# A Helical Minibinder on an LprI-like Domain

A tryptophan sits in a short loop between helical stretches of this target, with two phenylalanines close at hand. Any binder that settles here has to cover that greasy, aromatic patch while also satisfying the polar residues around it. The target is a lysozyme inhibitor LprI-like N-terminal domain-containing protein from Pseudomonadota, and the binder is a helical minibinder of 94 residues.

Target sequence: MIGFRRRSALIAVVLSLSFNFAHAIDNPDTPDLTAEFLSRADAFEQAIYQHAQTTEQTDQAYRDYAEFLDKALNRAYSSLQKNLPEPSKQTLLRSQRLWLQFRDAELDFINGNWTIEQFGSSSAISRHGYRTALIKSRVLELLQYLKNY

Starting binder sequence: SPPGRKLSPEEWGRFMMALFRIGSLPMIRLVMFLAKKQYTPAEIIELFEEMKTDPELVAEVAEESGESEDDIRAIVREYDNNPKIKALFERAAQ

The predicted pose of the binder on its target:
């Protein structure tokens, strides 16, 4: 119970950052990095959901997707840092550190609770799906912020 | 009220996989918590329906699950507004 309350607090921090940008106005002078990211993410997801036919193939496809998402996260963060005024760079750094702590805590919770004992043989693949969805969401948040710079 | 059909671990796994493809991450966390507390799909349906009009129940579920009240309200709206999610729960409750 106590661990769940800590997770709610971490989620609230992440949500307040993303909530401030629910409907951003596109900046026509920047490349559409969100569309490019989504197009590439779709190819990885098709490899998982449409093409992989064995547990081993699905597991490898998820690892490949997670690697892509990690790189996309780092690129989105670095691009945003380059475009922010100095006071906002510090605020973004703090936000990203807290998000990484949230990510780690969330994955610890999922790994401990989405178990084969409770949820059967598909649980490992489902946990991979959860991990990639969590990272994808953050990449999209950072790219949305970047549209204003 | 009667608890309804209980799911085996493999049935819960298939249900959770299907829910993950159409539902939000907060929904996944709450349903996982409720499954671990031994709620049946029918009991979860009843809980979601009652929370639509009971803010005290929302607060209680938020406290027990560790989710924020805003997330609980958003999950209830998601359930109520997504016919695929409703159908998934109804099939599991049969």
């Amino acid at each position: 119970m106590i661990g769940f309350r800590r997770r709610s607090a971490l989620i609230a921090v992440v949500l307040s950052l993303s909530f401030n940008f629910a409907h951003a106005i596109d900046n026509p002078d920047t490349p559409d990095l969100t569309a490019e990211f989504l197009s590439r993410a779709d190819a990885f997801e098709q490899a998982i959901y449409q093409h992989a036919q064995t547990t081993e193939q699905t597991d490898q496809a998820y690892r490949d997707y997670a690697e892509f998402l990690d790189k996309a996260l780092n690129r989105a963060y670095s691009s945003l840092q380059k475009n922010l005024p100095e006071p906002s760079k510090q605020t973004l750094l703090r936000s990203q550190r807290l998000w990484l702590q949230f990510r780690d805590a969330e994955l610890d919770f999922i790994n401990g609770n989405w178990t084969i004992e409770q949820f059967g043989s598909s649980s490992a693949i489902s946990r991979h799906g959860y991990r990639t969805a969590l990272i994808k969401s953050r990449v999209l948040e950072l790219l949305q912020y970047l549209k204003n710079y | 009220s009667p608890p309804g059909r209980k799911l085996s671990p493999e049935e819960w796994g298939r249900f959770m996989m299907a829910l993950f493809r159409i539902g939000s991450l907060p929904m996944i966390r709450l349903v996982m918590f409720l499954a671990k507390k031994q709620y049946t799909p029918a009991e979860i349906i009843e809980l979601f329906e009652e929370m639509k009009t009971d803010p005290e129940l929302v607060a209680e579920v938020a406290e027990e699950s560790g989710e924020s009240e805003d997330d609980i309200r958003a999950i209830v709206r998601e359930y109520d507004n997504n016919p695929k999610i409703k159908a998934l729960f109804e099939r599991a409750a049969q």

The tryptophan is Trp114, and its aromatic neighbors are Phe109 and Phe119. In the starting model, binder residues Met16, Ile28 and Met32 cover Trp114. Further along, the binder's Phe20 and Leu25 rest against the target's Tyr130 and Ala133. Polar contacts frame the site: binder Glu10 hydrogen-bonds to Ser121, and binder Arg29 forms a salt bridge with Glu106. Structures and binding outcomes alike are computed by a model, not measured, so whether any of these designs really binds is unknown.

Each step below is compared with the reference, the best design so far.

## Step 1: E63R

The mutation E63R replaces an acid with a base on binder helix 4. It is predicted to bind far worse than the reference, which stays in place. Glu63 makes only a marginal contact with the target's Met1, and with Arg63 the model finds no reliable way to dock the binder. Charge may be the problem, since the start of the target chain is rich in arginine and a new positive charge would be repelled there.

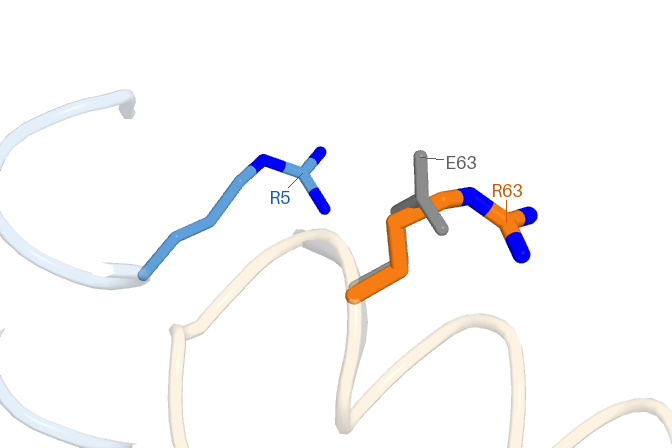
E63R laid onto the earlier design's pose, with the old side chain in gray, the new one in orange and the target's Arg5 in blue. Throughout, dashed lines are the polar contacts of just the one model drawn; the text goes by what most predictions agree on, which may be fewer bonds.

## Step 2: L25P

L25P changes a residue near the start of binder helix 2. The variant is predicted to bind far more weakly, and the reference is unchanged. Leu25 nestles against the target's Tyr130, Ala133 and Leu134, a largely nonpolar surface. With Pro25 the docked arrangement is no longer trustworthy, perhaps because the smaller side chain fills that surface less well.

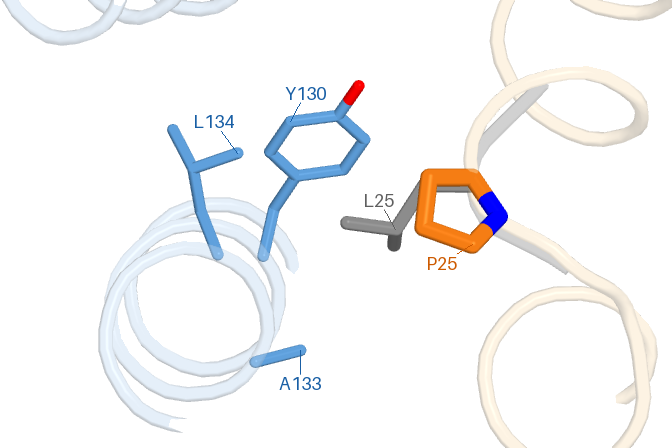
L25P laid onto the earlier design's pose, beside the target's Tyr130, Ala133 and Leu134.

## Step 3: M16R, L25A, S68E

This step combines M16R on helix 1, L25A on helix 2 and S68E in a loop. Together they are predicted to bind far worse, so the reference carries on. Met16 covers the target's Trp114 and Phe119, Leu25 has the contacts described above, and Ser68 has no lasting contact with the target. The triple mutant yields no dependable pose. A charged residue over two aromatic rings and a shortened Leu25 both look costly, but the step cannot divide the blame.

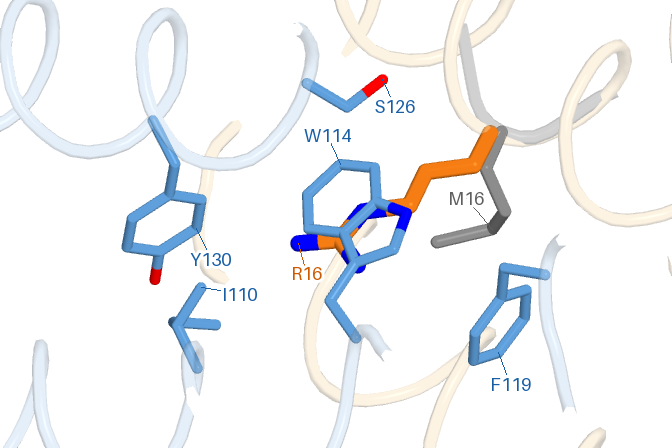
M16R laid onto the earlier design's pose, near the target's Ile110, Trp114, Phe119, Ser126 and Tyr130.

## Step 4: M17N

M17N places a polar amide on binder helix 1, next door to Met16. It is predicted to bind far more weakly than the reference, which is kept. Met17 lies against the target's Ser122, and once it becomes Asn17 the model loses confidence in the complex. A likely reason is that asparagine is shorter and more polar, so it gives up nonpolar contact.

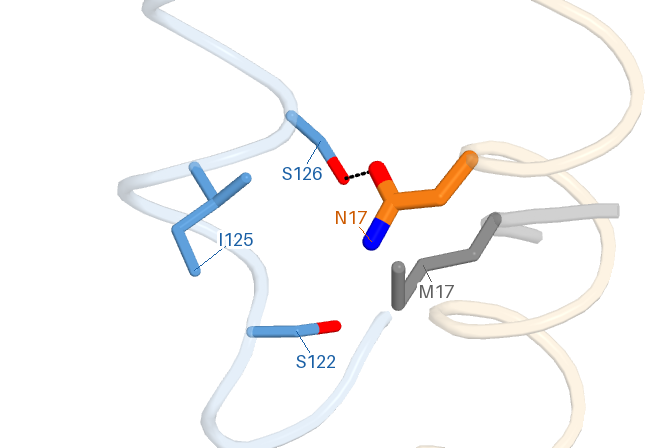
M17N beside the target's Ser122, Ile125 and Ser126.

## Step 5: F20H, L25P, M32F

Here F20H on helix 1 joins L25P and M32F on helix 2. The trio is predicted to bind far worse, and the reference holds. Phe20 covers the target's Gly129, Tyr130 and Ala133, while Met32 reaches Phe109, Ile110, Asn113, Trp114 and Phe119. No credible docked pose remains. L25P gives the same result alone in Step 2, so it may be enough to account for the loss; F20H and M32F cannot be judged from this step.

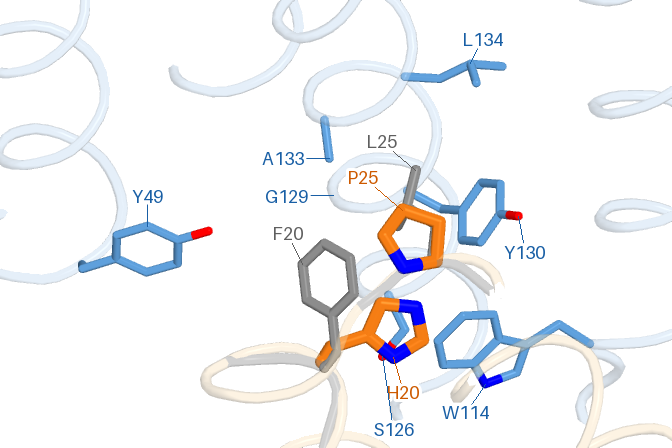
F20H and L25P laid onto the earlier design's pose, with the target's Tyr49, Trp114, Ser126, Gly129, Tyr130, Ala133 and Leu134.

## Step 6: G13N, E67M, D71S

G13N lies on helix 1, E67M in a loop and D71S on helix 5. The combination is predicted to bind far more weakly, leaving the reference as it was. Gly13 shares a backbone-to-backbone hydrogen bond with the target's Phe119, Glu67 only grazes Ser8, and Asp71 has no steady contact. The model cannot place the triple mutant with confidence. Asn13 adds bulk at a close backbone contact, which makes it a plausible culprit but not a proven one.

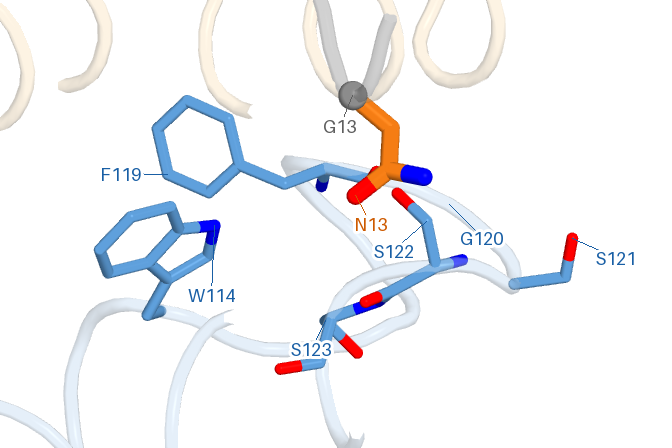
G13N laid onto the earlier design's pose, near the target's Trp114, Phe119, Gly120, Ser121, Ser122 and Ser123.

## Step 7: R21Q

R21Q removes a positive charge from binder helix 1. It is predicted to bind far worse, and the reference remains. Arg21 lies against the target's Tyr49, whereas the Gln21 variant has no pose the model trusts. Glutamine is shorter as well as neutral, so either difference could matter.

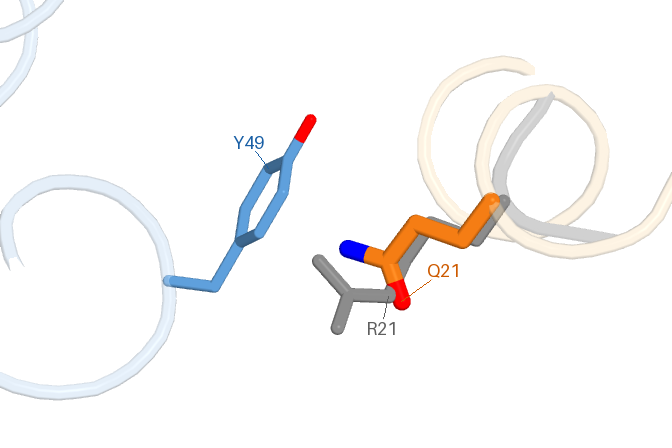
R21Q beside the target's Tyr49.

## Step 8: E67S

E67S replaces an acid with a small, neutral side chain in a binder loop. It is predicted to bind far better, and it becomes the new reference. Glu67 only grazed the target's Ser8, and Ser67 makes no steady contact at all. The binder shifts slightly in its place: its Gln38 gains a hydrogen bond to the target's Gln118, while Phe20 loses Tyr130 and Met32 loses Ile110. These small exchanges do not explain so large a gain.

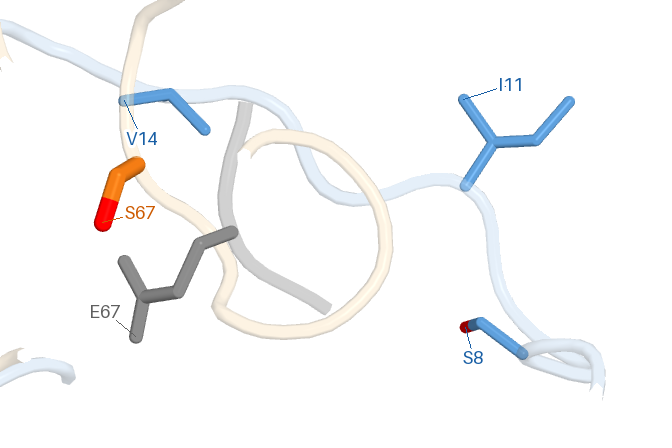
E67S near the target's Ser8, Ile11 and Val14.

## Step 9: R21Y

R21Y returns to position 21 on helix 1, this time with an aromatic ring. The variant is predicted to bind far more weakly than the reference, which does not change. Tyr21 still rests on the target's Tyr49, so that contact alone is not enough. Elsewhere, the hydrogen bond from binder Gln38 to Gln118 disappears. Gln21 and Tyr21 both lack arginine's positive charge, which may be what the position needs.

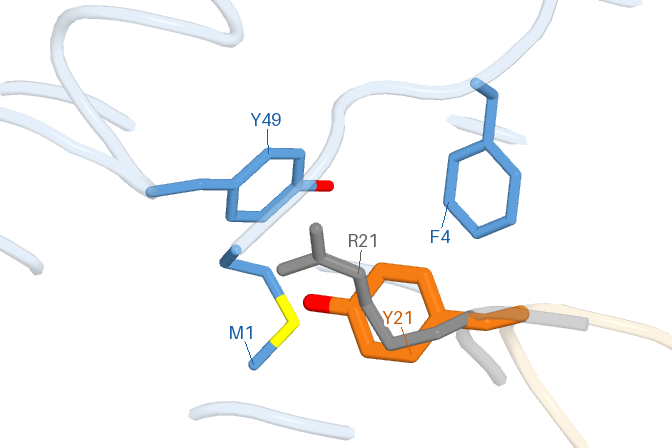
R21Y near the target's Met1, Phe4 and Tyr49.

## Step 10: E10R

E10R reverses the charge near the start of binder helix 1. It is predicted to bind far worse, so the reference stands. Glu10 lies on the target's Gly120 and hydrogen-bonds to both the backbone and the side chain of Ser121. With Arg10 the pose becomes unreliable. Arginine is larger and oppositely charged, and probably cannot reproduce that compact pair of bonds.

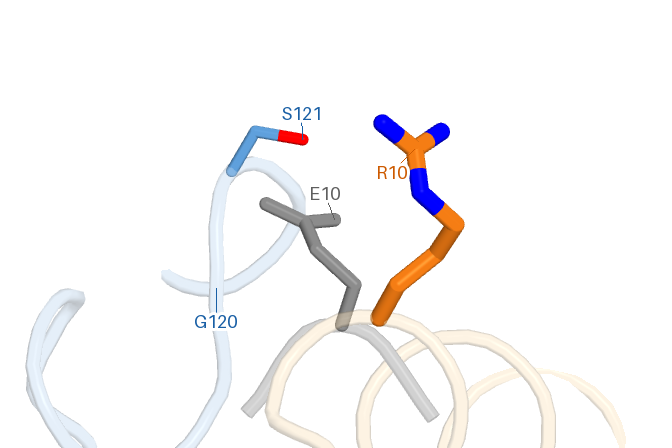
E10R laid onto the earlier design's pose, beside the target's Gly120 and Ser121.

## Step 11: E46M, E60Y, E64D

E46M on helix 3 is combined with E60Y and E64D on helix 4. Together they are predicted to bind far more weakly, and the reference is retained. Glu46 has no steady contact before or after. Glu60 touches the target's Phe4, and Glu64 touches Phe4 and Arg7; Tyr60 and Asp64 keep none of this. The loss of those contacts fits the poor result, though no single mutation can be held responsible.

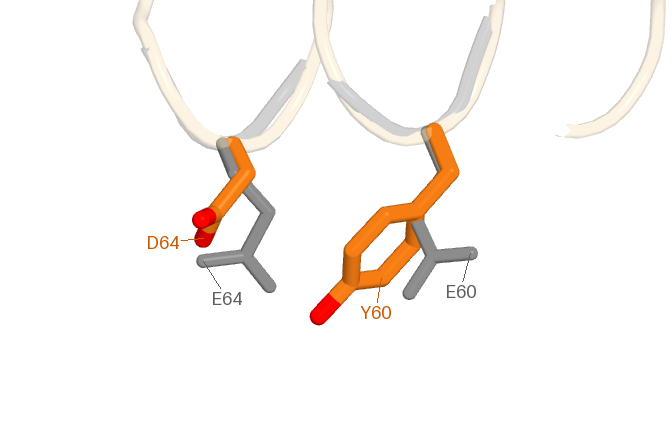
E64D and E60Y, with the old binder laid onto the new pose and no target residue close enough to be drawn.

## Step 12: M32V, Q38N, R77E

This step brings together M32V on helix 2, Q38N in a loop and R77E on helix 5. The set is predicted to bind better, and all three mutations pass into the new reference. Val32 keeps the contacts Met32 had with the target's Phe109, Asn113, Trp114 and Phe119. Asn38 loses the hydrogen bond to Gln118 and only brushes it, while position 77 touches nothing steadily in either form. As the pose shifts, binder Phe33 gains contact with Phe109. That extra aromatic contact may help, but the gain cannot be assigned to any one mutation.

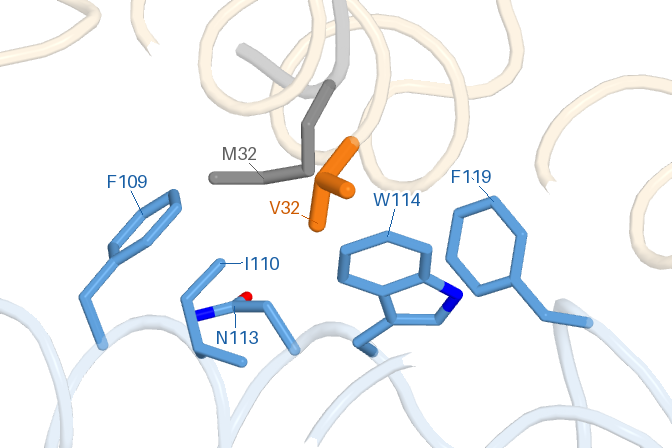
M32V beside the target's Phe109, Ile110, Asn113, Trp114 and Phe119.

## Step 13: L25P

L25P is tried again, now on the improved background. Once more it is predicted to bind far worse, and the reference is untouched. Leu25 still lies against the target's Tyr130, Ala133 and Leu134, and Pro25 again leaves the model without a convincing pose. The earlier changes do not make this position any more forgiving.

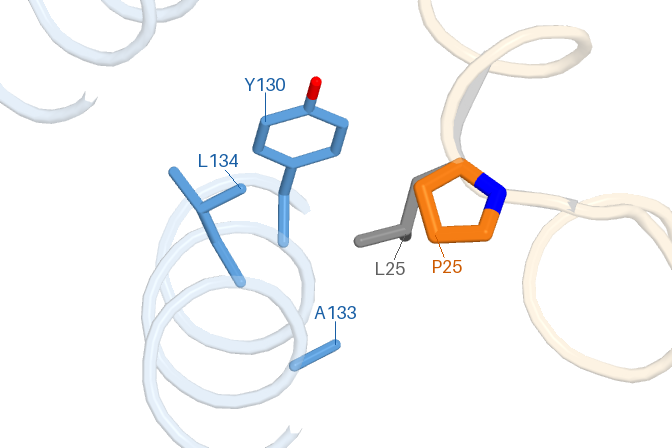
L25P laid onto the current reference's pose, with the target's Tyr130, Ala133 and Leu134.

## Step 14: F20W

F20W exchanges one aromatic side chain for a larger one on helix 1. It is predicted to bind about as tightly as the reference, which is therefore kept. Trp20 holds Gly129 and Ala133 and adds the target's Tyr130. In the shifted pose, however, binder Leu25 loses Leu134 and Ile28 loses Tyr130. These gains and losses may roughly cancel.

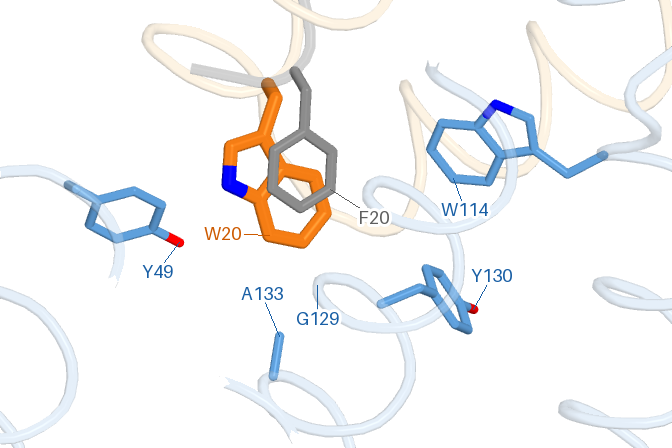
F20W near the target's Tyr49, Trp114, Gly129, Tyr130 and Ala133.

## Step 15: L25F

L25F puts an aromatic ring at position 25 of helix 2. It is predicted to bind worse, a plain loss but a smaller one than with proline, and the reference stays. Phe25 keeps all three of leucine's partners: Tyr130, Ala133 and Leu134. What vanishes is a backbone-to-backbone hydrogen bond between binder Pro9 and the target's Gly120. The bulkier ring may disturb the overall fit.

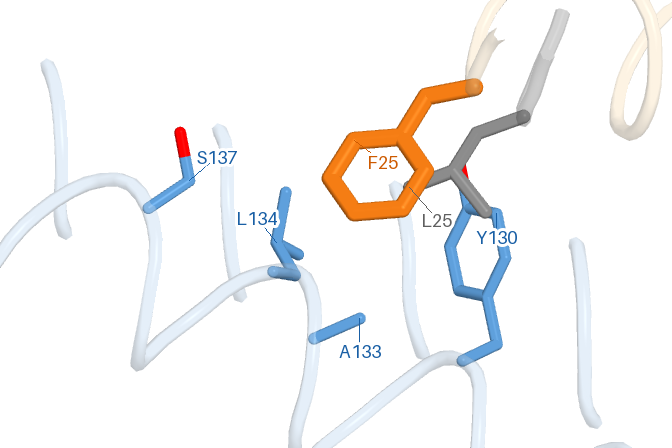
L25F beside the target's Tyr130, Ala133, Leu134 and Ser137.

## Step 16: R29K, A35Y, G66Y

R29K and A35Y fall on helix 2, and G66Y in a loop. The combination is predicted to bind far more weakly, so the reference persists. Arg29 touches the target's Glu106 and Phe109 and forms a salt bridge with Glu106. Ala35 lies on Gln118 and Phe119, and its backbone hydrogen-bonds to Gln118; Gly66 merely skims Arg7. No firm pose survives. Lysine keeps the positive charge, so the bulky Tyr35 is a reasonable suspect, but the step does not separate them.

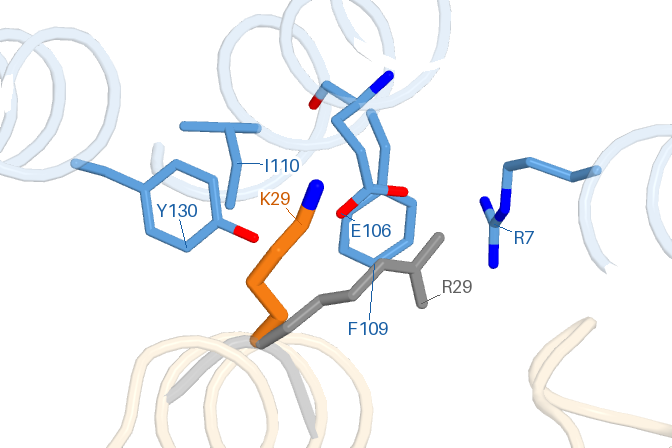
R29K laid onto the earlier design's pose, near the target's Arg7, Glu106, Phe109, Ile110 and Tyr130.

## Step 17: R29E

R29E reverses the charge at position 29 on helix 2. Alone, it is predicted to bind far worse than the reference, which remains. Glu29 would face the target's Glu106, the former salt-bridge partner, and the model finds no secure pose. Repulsion between two acids is the likely reason.

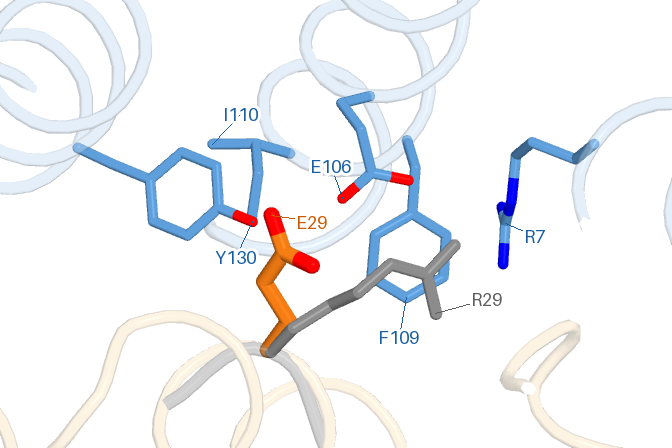
R29E laid onto the earlier design's pose, near the target's Arg7, Glu106, Phe109, Ile110 and Tyr130.

## Step 18: E10R

E10R is tested again, this time on the current reference. It is still predicted to bind far more weakly, and the reference is kept. The contacts of Glu10 with the target's Gly120 and Ser121 are the same as before, and Arg10 again gives no dependable complex. The need for glutamate here appears to hold in both backgrounds.

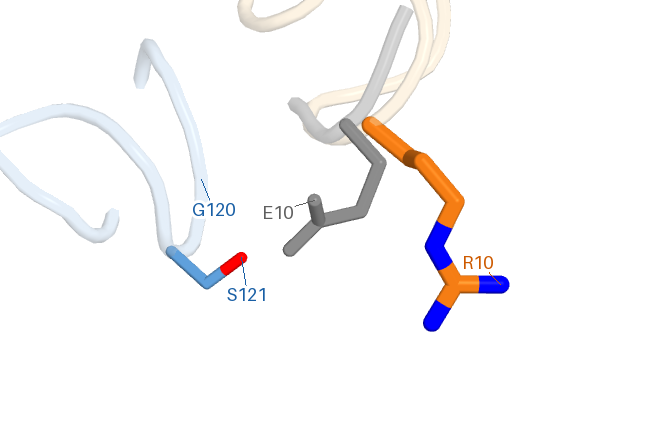
E10R laid onto the current reference's pose, beside the target's Gly120 and Ser121.

## The best design

The best design overall is the one from Step 12. It carries E67S, M32V, Q38N and R77E, and is predicted to bind far better than the starting binder.

Final binder sequence: SPPGRKLSPEEWGRFMMALFRIGSLPMIRLVVFLAKKNYTPAEIIELFEEMKTDPELVAEVAEESGSSEDDIRAIVEEYDNNPKIKALFERAAQ

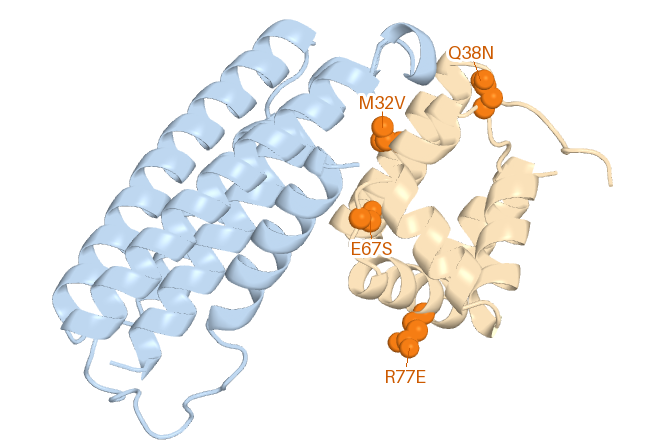
The whole final complex, with the target in pale blue, the binder in pale orange and the side chains that differ from the start as orange spheres.

## What this target wants from a binder

The predictions favor a binder that lays two helices across the aromatic patch and pins its edges with well-placed charges. On helix 1, position 10 calls for glutamate to bond with Ser121; arginine fails there twice. Position 17 favors a nonpolar side chain over asparagine. Position 20 accepts phenylalanine or tryptophan against Gly129 and Ala133. Position 21 favors arginine beside Tyr49, since neither glutamine nor tyrosine replaces it.

On helix 2, position 25 wants leucine: proline is much too poor a substitute, and phenylalanine is tolerated only at a cost. Position 29 needs a positive charge facing Glu106, and an acid there should be avoided. Position 32 works with methionine or valine over Trp114 and its neighbors, though valine's own benefit is unproven.

Other lessons are more tentative. Keeping Met16 nonpolar, Gly13 bare and Ala35 small agrees with the contacts, but changes at these positions were only tested in company. Away from the center, the predictions favor serine over glutamate at position 67, for reasons the contacts do not reveal, and warn against arginine at position 63, near the target's own arginines.